# Design review: an antibody Fv against a Pedobacter antarcticus HMA domain

A lone tyrosine, set in a loop, was the only aromatic residue in the binding site on this HMA domain-containing protein from Pedobacter antarcticus. The rest was mostly helical surface rich in alanine, glycine and serine, bordered by a strand.

Target sequence: MAPLENIETLSLPVLGMTCAACAGSVESIIGSQPGVNKAEVNYATQSVKILFRPDQVQPTTFQKAVQSIGYDLILDTESGKEKQSP

Starting Fv: VH: QVQLVQSGAEVKKPGSSVKVSCKASGGSFRYALFSWVRQAPGQGLEWMGWITTYRGYINYAQKFQGRVIITADESSNTAYMELNSLKSEDTAVYYCAKLTFIADDDDDGRFFVALGIWGQGTMVTVSS VL: DIVLTQTPLSLPVSLGDQASISCRSSQSFLDSDGNANLHWYLQKPGQSPKLLIYKYPYRASGVPDRFSGSGSGTDFTLKISRVEAEDLGVYFCSQALDVLPFTFGAGTKLELK

Modelled complex:
Amino acid sequence: MAPLENIETLSLPVLGMTCAACAGSVESIIGSQPGVNKAEVNYATQSVKILFRPDQVQPTTFQKAVQSIGYDLILDTESGKEKQSP
Amino acid sequence: QVQLVQSGAEVKKPGSSVKVSCKASGGSFRYALFSWVRQAPGQGLEWMGWITTYRGYINYAQKFQGRVIITADESSNTAYMELNSLKSEDTAVYYCAKLTFIADDDDDGRFFVALGIWGQGTMVTVSS
Amino acid sequence: DIVLTQTPLSLPVSLGDQASISCRSSQSFLDSDGNANLHWYLQKPGQSPKLLIYKYPYRASGVPDRFSGSGSGTDFTLKISRVEAEDLGVYFCSQALDVLPFTFGAGTKLELK
């Protein structure tokens, strides 16, 4: 894999997931967005870790995508925000 | 342009099993969701279950729980559906379909999901 | 479980006619904005279903202007103002809120008289 210079990492709460299969749908809808390198849901903590290119996609896109399948993604958390360049 | 190509028609005897393949091309397989839907002759569409390709999350329709096995293989970009203990009423066309994320082109910023891409179907005939 | 009931099951038309296809849900599934993730599929003879995207209350990009819809929380209608030959086939309504489970109506066959 070629080096990636401008990748951000977020870990955000997901509301409304009531089953482990729901985690898969959230991963799919976020991970399929252009500019996302990885999306992985932790069902035990009810959160998603997203590695993405901020010049290609914004967190509001993730929120809208998750909302479109009946869940919610909380963008405004004091502990969940993280910016990282690998 | 994503395409889904399914395996060919099969004729099966009651009590046997069938495994239908669905090979995806032209799109990303890693974060896909594939659904299986069947259609008996002259009848409507019946959802069987779905699988996500990332980590293999699965949801089966209650009617098929215990008889259907849905799998996916990222190395071959192929999803599979196996239906066991076949009966004559399982005679149907079996479709794979991929969930698509569709942006609303109005300026309201909404998105929705649908089964936007379908395979050509696989006829499975169960007869004595 | 959401049950989708379509009427009529068969709709004979002449080309150029107005057509109206109904889909009724056993439960309301409007989101907080009053939208429903309800879609219509068209299956032409000998073909797989194809998504004819109509998201209540909006018509999505790529749907011809002759298609329109209306509805309340449980009742949805797809209208075709002037039926063309390419519109013939079986129409299925479907809902996908939560993607679990996908629900289809029994279908409405739009066919020539």

All structures and binding changes came from computer modelling of the interface, and none was measured. Numbering is sequential along each chain and follows no antibody scheme. Binder residues are labelled VH or VL, and unlabelled residues belong to the target.

In the starting model, CDR-H1 and CDR-H2 covered the helix spanning Ala20 to Ser32 and reached the strand around Glu40, while CDR-H3 touched Ile29, Lys64 and Ile69. Each mutant was compared with the parent sequence, meaning the best design up to that point.

## VL p.Asp33Leu

VL Asp33 in CDR-L1 had no stable contact with the target. Replacing it with leucine was predicted to be strongly beneficial, and the mutant became the parent sequence.

The leucine packed against Gln67. Nearby, VL Asp31 came to rest on Ser68 and VL Ser32 formed a main-chain hydrogen bond with Gln67, while VH Arg30 gained a bond to the Asn37 backbone. Exchanging a carboxylate, which is costly to bury, for a nonpolar group probably let CDR-L1 settle against the helix.

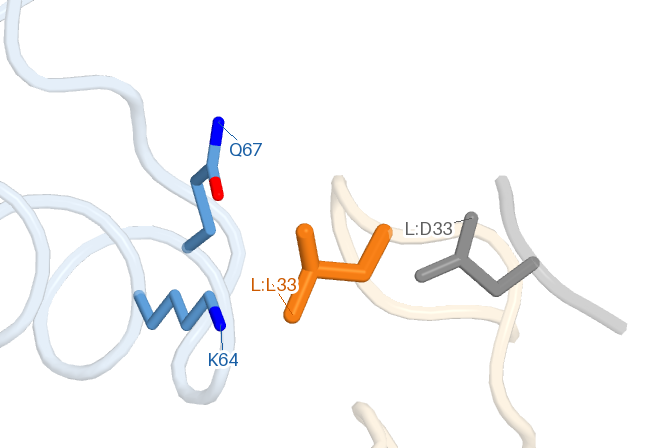
VL p.Asp33Leu beside Lys64 and Gln67, with the old side chain gray, the new one orange and target residues blue. The close-ups each come from a single predicted structure, whose polar contacts are dashed; some don't hold up in repeat predictions, and the text doesn't count them.

## VL p.Asp31Asn + p.Asp98Lys

Two acids were replaced: VL Asp31, which lay against Ser68, and VL Asp98 in CDR-L3, which hydrogen-bonded to Tyr71 and the Ile69 backbone. The mutant was a poorer predicted binder.

The asparagine still touched Ser68, whereas the lysine traded the hydrogen bonds for packing on Gly70 and Tyr71. Distant contacts shifted too, including loss of the VH Arg55 salt bridge to Glu40, suggesting an altered pose that could not be assigned to either mutation.

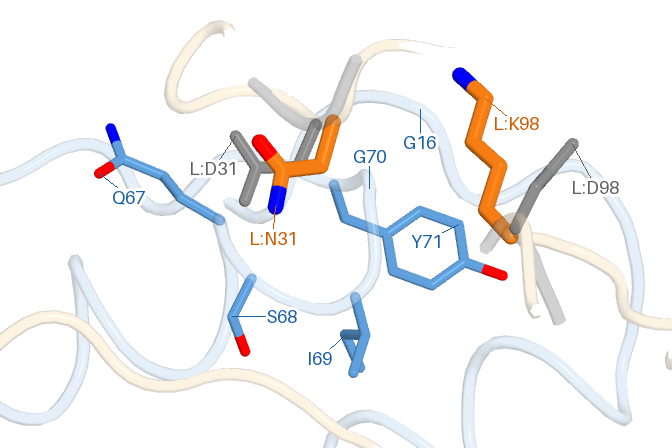
VL p.Asp31Asn + p.Asp98Lys near Ser68, Ile69, Gly70 and Tyr71.

## VH p.Tyr31Asn + p.Leu99Ser + VL p.Leu33Trp + p.Leu97Pro

VH Tyr31 in CDR-H1 spanned Glu27, Ser28, Gly31 and Ser32 and hydrogen-bonded to the Ala39 backbone. VL Leu33 touched Gln67, while VH Leu99 grazed Ile29 and VL Leu97 grazed Ser68 to Gly70. Changing all four was predicted to be severely deleterious.

No reliable pose emerged. Asparagine probably could not cover the helix as the ring had, although the other mutations may have contributed.

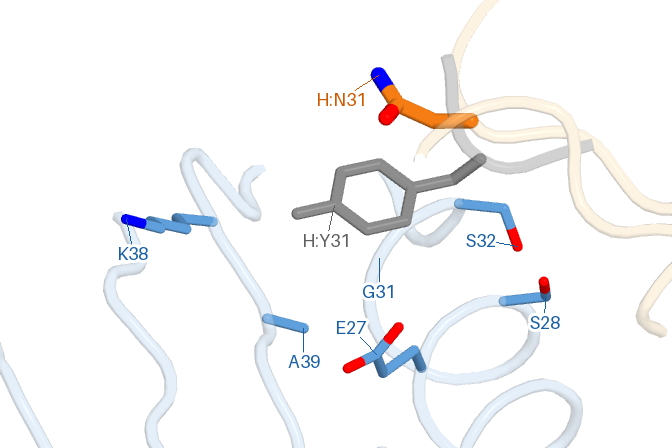
VH p.Tyr31Asn with Glu27, Ser28, Gly31, Ser32 and Ala39.

## VH p.Asp104Lys + p.Asp105Lys

Lysines replaced two CDR-H3 aspartates, neither of which touched the target consistently. This double charge reversal was predicted to be very harmful.

The lysines found no partners either. VH Phe101 lost Gln33 and Ala65, and VH Phe111 gave up Lys64 while gaining Gln33. The added positive charge may have reshaped the loop, but direct contacts did not explain so large a loss.

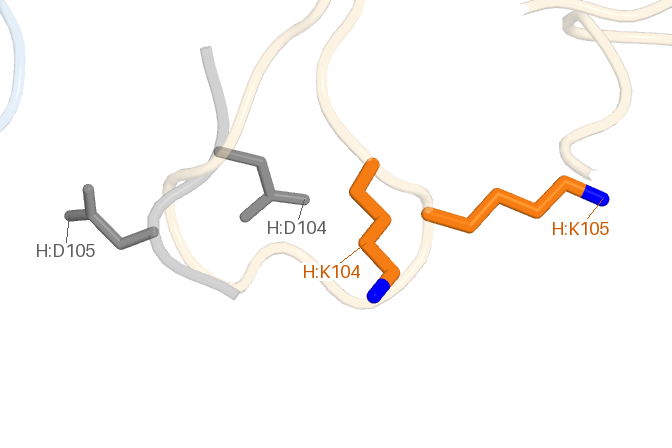
VH p.Asp104Lys + p.Asp105Lys, with no target residue near enough to draw.

## VH p.Thr52Ile + p.Tyr54Trp + p.Asp108Asn + VL p.Val99Trp

In CDR-H2, VH Thr52 sat on Gly24, and VH Tyr54 lay across Glu27 and Glu40. VH Asp108 brushed Lys64, and the VL Val99 backbone bonded to Tyr71. The result was a far poorer predicted binder.

The Fv could not be placed with confidence. Three mutations added bulk at existing contacts, making crowding a plausible cause.

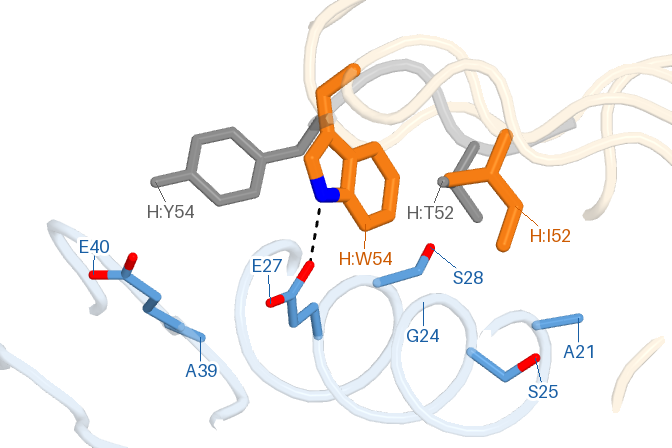
VH p.Thr52Ile + p.Tyr54Trp near Gly24, Glu27 and Glu40.

## VH p.Tyr54His + p.Phe111Tyr

Histidine replaced VH Tyr54, which packed against Glu27 and Glu40 and hydrogen-bonded to the latter. VH Phe111, resting on Lys64 and Ala65, acquired a hydroxyl. Together the mutations were predicted to be deleterious.

The histidine only skimmed Glu27, Ala39 and Glu40, while the new tyrosine kept the ring's contacts and added Thr61. Either might have left a polar group poorly satisfied at the interface.

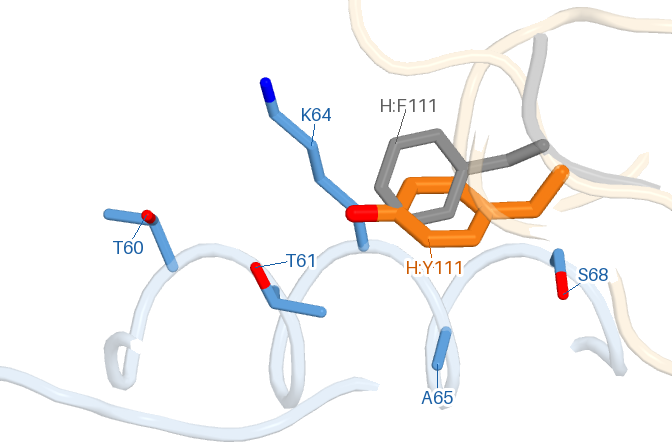
VH p.Phe111Tyr alongside Thr61, Lys64 and Ala65.

## VH p.Tyr57Leu

VH Tyr57 in CDR-H2 covered Ala20, Ala23 and Gly24. Leucine in its place was predicted to be highly harmful.

This mutation alone left the model without a trustworthy pose. Alanine and glycine make a flat helical face, which probably suited a broad ring much better than a branched aliphatic side chain.

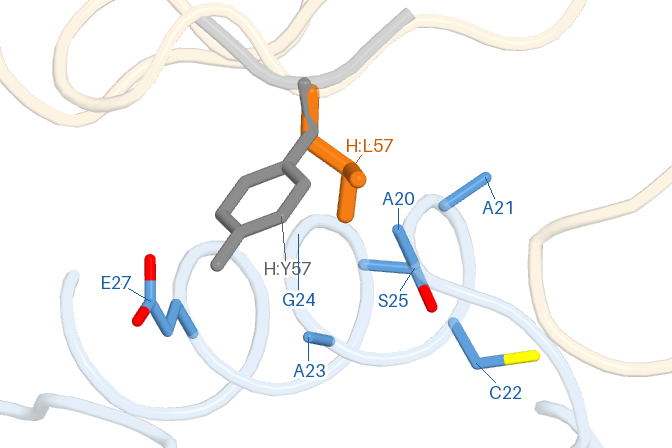
VH p.Tyr57Leu over Ala20, Ala23 and Gly24.

## VL p.Leu33Ile

VL Leu33, which leaned on Gln67, was exchanged for its isomer. The isoleucine mutant was a poorer predicted binder.

The Gln67 contact survived, but VH Phe101 moved from Gln33 and Ala65 to Ser32. Since hydrophobicity hardly changed, shape was the likely issue: branching next to the backbone may have altered how CDR-L1 sat.

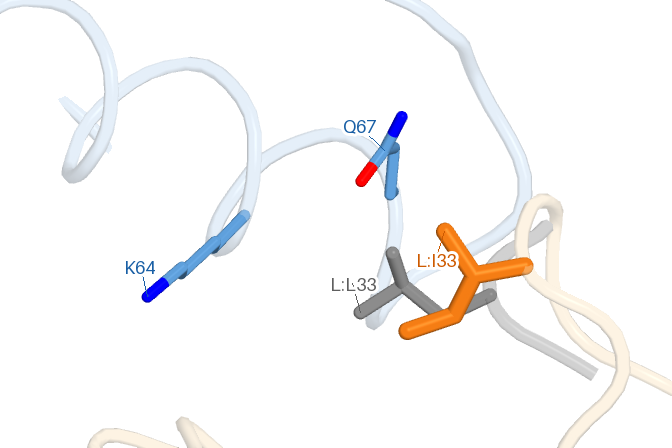
VL p.Leu33Ile next to Lys64 and Gln67.

## VH p.Arg55Ile + p.Tyr57Val + p.Ile58Thr + VL p.Ser32Arg

VH Arg55 formed salt bridges with Glu27 and Glu40 and bonded to the Val41 backbone. VH Tyr57 covered the flat patch, VH Ile58 grazed Ala21, and VL Ser32 hydrogen-bonded to the main chain of Gln67, Gly70 and Tyr71. Replacing them was predicted to be strongly deleterious.

No dependable complex was obtained. Losing charge pairing, ring packing and a snugly placed serine probably weakened both ends of the interface.

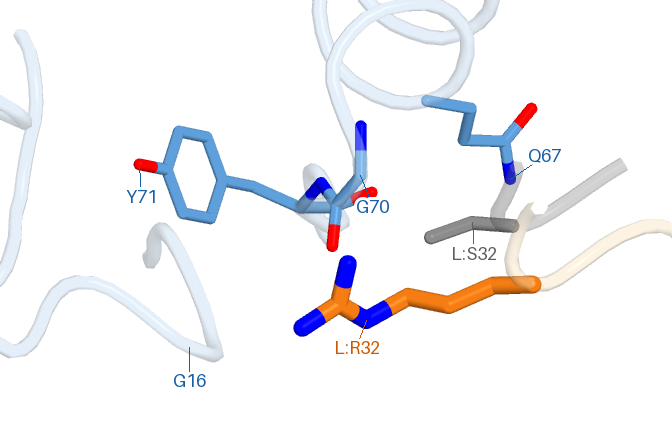
VL p.Ser32Arg among Gly16, Gln67, Gly70 and Tyr71.

## VL p.Asp31Trp + p.Ser32Gly

Tryptophan replaced VL Asp31 on Ser68, and glycine replaced VL Ser32, the partner of Gln67, Gly70 and Tyr71. This pair made a much poorer predicted binder.

The tryptophan scarcely reached Gly70, and the glycine held no lasting contact. CDR-L1 had apparently disengaged, whether through the indole's bulk, the missing hydroxyl or greater flexibility.

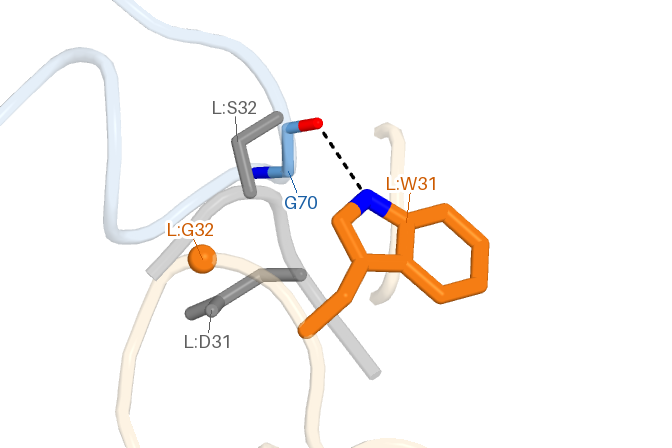
VL p.Asp31Trp + p.Ser32Gly with Gly70.

## VH p.Arg110Ser + VL p.Leu97Ser

Serines replaced VH Arg110, which had no regular target partner, and VL Leu97, which lightly touched Ser68 to Gly70. The combination was predicted to be harmful.

Neither serine engaged the target. VL Asp98 lost its main-chain bond to Ile69, and VH Phe101 left Gln33 and Ala65, so one or both original residues may have supported the contacting loops.

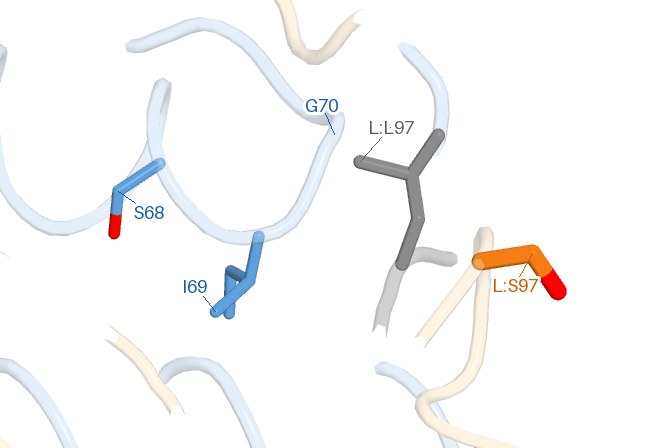
VL p.Leu97Ser near Ser68, Ile69 and Gly70.

## VH p.Tyr54Ser + p.Phe111Asn + p.Val113Ile + VL p.Leu97Ser

This mutant removed the rings of VH Tyr54, on Glu27 and Glu40, and VH Phe111, on Lys64 and Ala65. It also enlarged VH Val113, which packed against Ile69, and shortened VL Leu97, which grazed it. The set was predicted to be severely deleterious.

The pose was too uncertain to read. Disturbed packing around Ile69 was one possibility, but no mutation could be singled out.

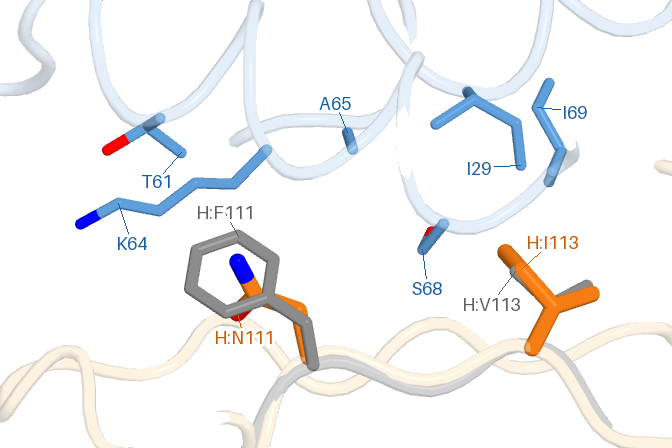
VH p.Phe111Asn + p.Val113Ile with Ile29, Lys64, Ala65 and Ile69.

## VH p.Thr52Tyr

VH Thr52 sat directly against Gly24. Substituting tyrosine gave a far poorer predicted binder.

The model found no convincing placement. Glycine lets a partner approach the helix backbone closely, which probably left no room for a ring at this position.

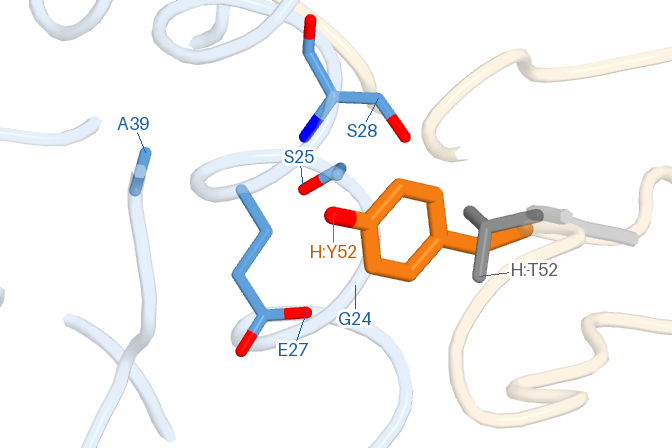
VH p.Thr52Tyr facing Gly24, Ser25, Glu27 and Ser28.

## VH p.Tyr54Ser + VL p.Val99Gly

Two residues were trimmed: VH Tyr54, which contacted Glu27 and Glu40, and VL Val99, whose backbone bonded to Tyr71. The change was predicted to be neutral, and the parent sequence was retained.

The serine hydrogen-bonded to Glu27, perhaps offsetting the missing ring and the loss of the VH Arg55 salt bridge to Glu40. The glycine kept the Tyr71 bond, which required no side chain.

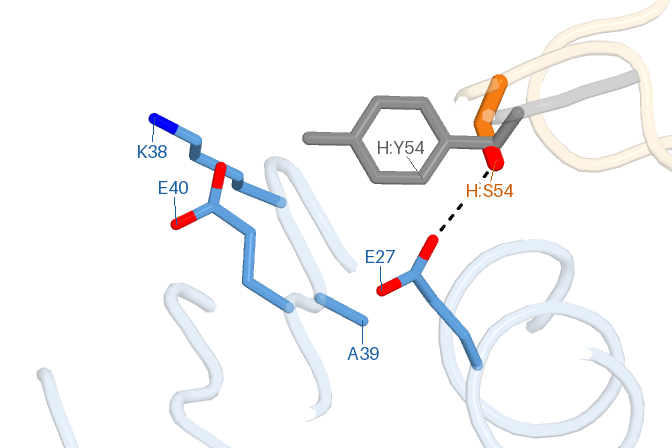
VH p.Tyr54Ser beside Glu27, Ala39 and Glu40.

## VH p.Tyr57Arg + p.Asp106Glu + VL p.Asp31Leu + p.Val99Leu

VH Tyr57 lay over Ala20, Ala23 and Gly24, VL Asp31 touched Ser68, and VL Val99 bonded to Tyr71. VH Asp106 had no settled contact. Mutating the four together was predicted to be very harmful.

No pose could be trusted. As with leucine earlier, loss of the VH Tyr57 ring was a likely contributor, here compounded by a charge beside a nonpolar patch.

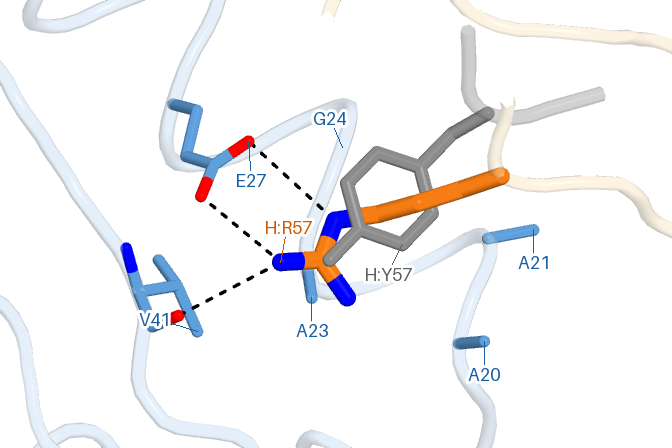
VH p.Tyr57Arg near Ala20, Ala23, Gly24 and Glu27.

## VH p.Ile58Thr + p.Asp108Glu + VL p.Asp98Lys + p.Val99Gly

VH Ile58 and VH Asp108 made glancing contacts with Ala21 and Lys64, respectively. VL Asp98 bonded to Ile69 and Tyr71, and VL Val99 to Tyr71. This combination was predicted to be helpful, and all four mutations entered the parent sequence.

VH Thr58 remained peripheral, while VH Glu108 gained a backbone hydrogen bond to Lys64. VL Lys98 packed along Gly70 and Tyr71, this time keeping the Ile69 main-chain bond, and VL Gly99 still bonded to Tyr71. The glycine's flexibility may have accommodated the lysine, though no mutation's share was isolated.

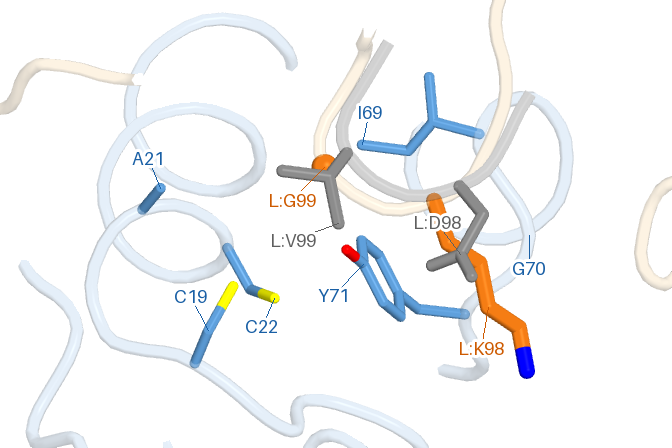
VL p.Asp98Lys + p.Val99Gly alongside Ile69, Gly70 and Tyr71.

## VH p.Arg55Met + p.Tyr57Leu + p.Phe111Leu + VL p.Ser32Tyr

VH Arg55 paired with Glu27 and Glu40, VH Tyr57 covered the flat patch, and VH Phe111 now touched Gln33 and Ala65. VL Ser32 nestled among Gln67, Gly70 and Tyr71. Their replacement was predicted to be strongly deleterious.

The binding mode was unresolved. VH p.Tyr57Leu had done as much alone, and removing the arginine's charge or enlarging the serine probably offered no rescue.

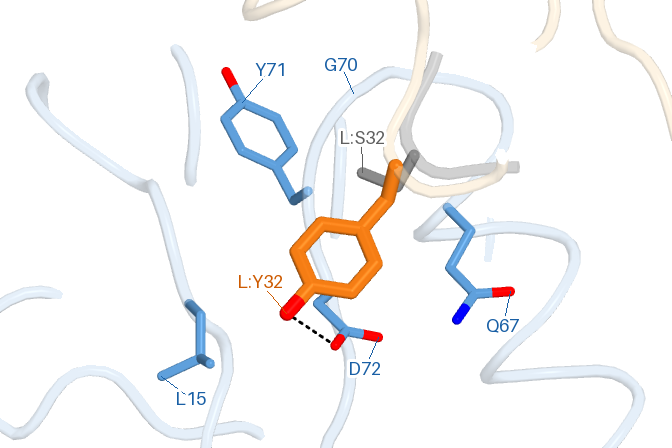
VL p.Ser32Tyr with Gln67, Gly70, Tyr71 and Asp72.

## VH p.Phe111Asn + VL p.Tyr56Val

Asparagine replaced VH Phe111, which rested on Gln33 and Ala65, and valine replaced VL Tyr56, a CDR-L2 residue without persistent target contact. The mutant was a better predicted binder, and both mutations were kept.

The asparagine merely brushed Lys64 and the valine made no stable contact, so the contacts did not explain the gain. Shedding bulk may have let the neighbouring loops settle.

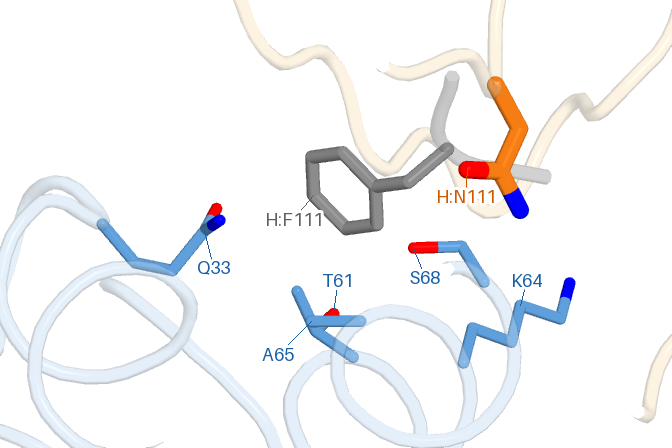
VH p.Phe111Asn near Gln33, Lys64 and Ala65.

## The resulting design and the target's preferences

That last mutant was the best overall, and a far better predicted binder than the starting Fv. It carried VH p.Ile58Thr + p.Asp108Glu + p.Phe111Asn and VL p.Asp33Leu + p.Tyr56Val + p.Asp98Lys + p.Val99Gly, and its interface was modelled with confidence.

Final Fv: VH: QVQLVQSGAEVKKPGSSVKVSCKASGGSFRYALFSWVRQAPGQGLEWMGWITTYRGYTNYAQKFQGRVIITADESSNTAYMELNSLKSEDTAVYYCAKLTFIADDDDEGRNFVALGIWGQGTMVTVSS VL: DIVLTQTPLSLPVSLGDQASISCRSSQSFLDSLGNANLHWYLQKPGQSPKLLIYKVPYRASGVPDRFSGSGSGTDFTLKISRVEAEDLGVYFCSQALKGLPFTFGAGTKLELK

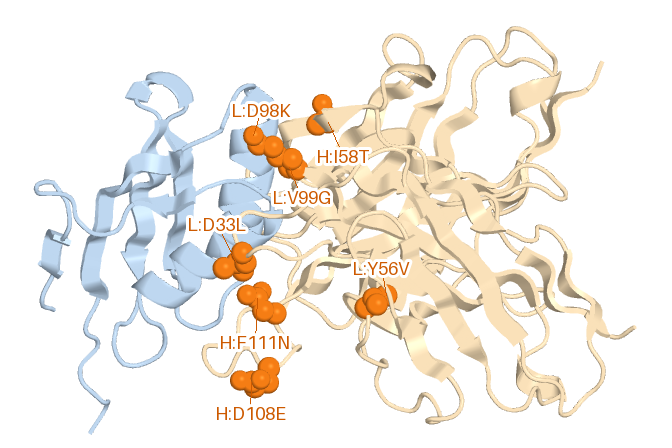
The whole final complex, with the target pale blue, the binder pale orange and side chains that differ from the start as orange spheres.

On the helix around Gly24, the predictions favored a flat ring at VH Tyr57 and a compact residue at VH Thr52, each supported by a single mutation. VH Tyr31 spread along the same helix, and VH Arg55 supplied a positive charge for Glu27 and Glu40. Both looked worth keeping, although they were changed only in combinations.

Around Gln67 to Tyr71, the predictions favored VL Leu33 over aspartate or isoleucine, next to the small, hydrogen-bonding VL Ser32 and an unchanged VL Asp31. VL Lys98 and VL Gly99 appeared to suit this stretch as a pair. Nonpolar packing completed the interface, with VH Phe101 on Ile29, Gln33 and Ala65, and VH Val113 and VL Leu100 on Ile69. The rings of VH Tyr54 and VH Phe111 were dispensable in some combinations.

The predictions disfavored bulk opposite Gly24, loss of the ring over Ala20 and Ala23, replacement of VL Ser32, and charge reversal at VH Asp104 and VH Asp105. Overall, they favored a binder that lay close to the target's small helical residues and hydrogen-bonded to its exposed backbone.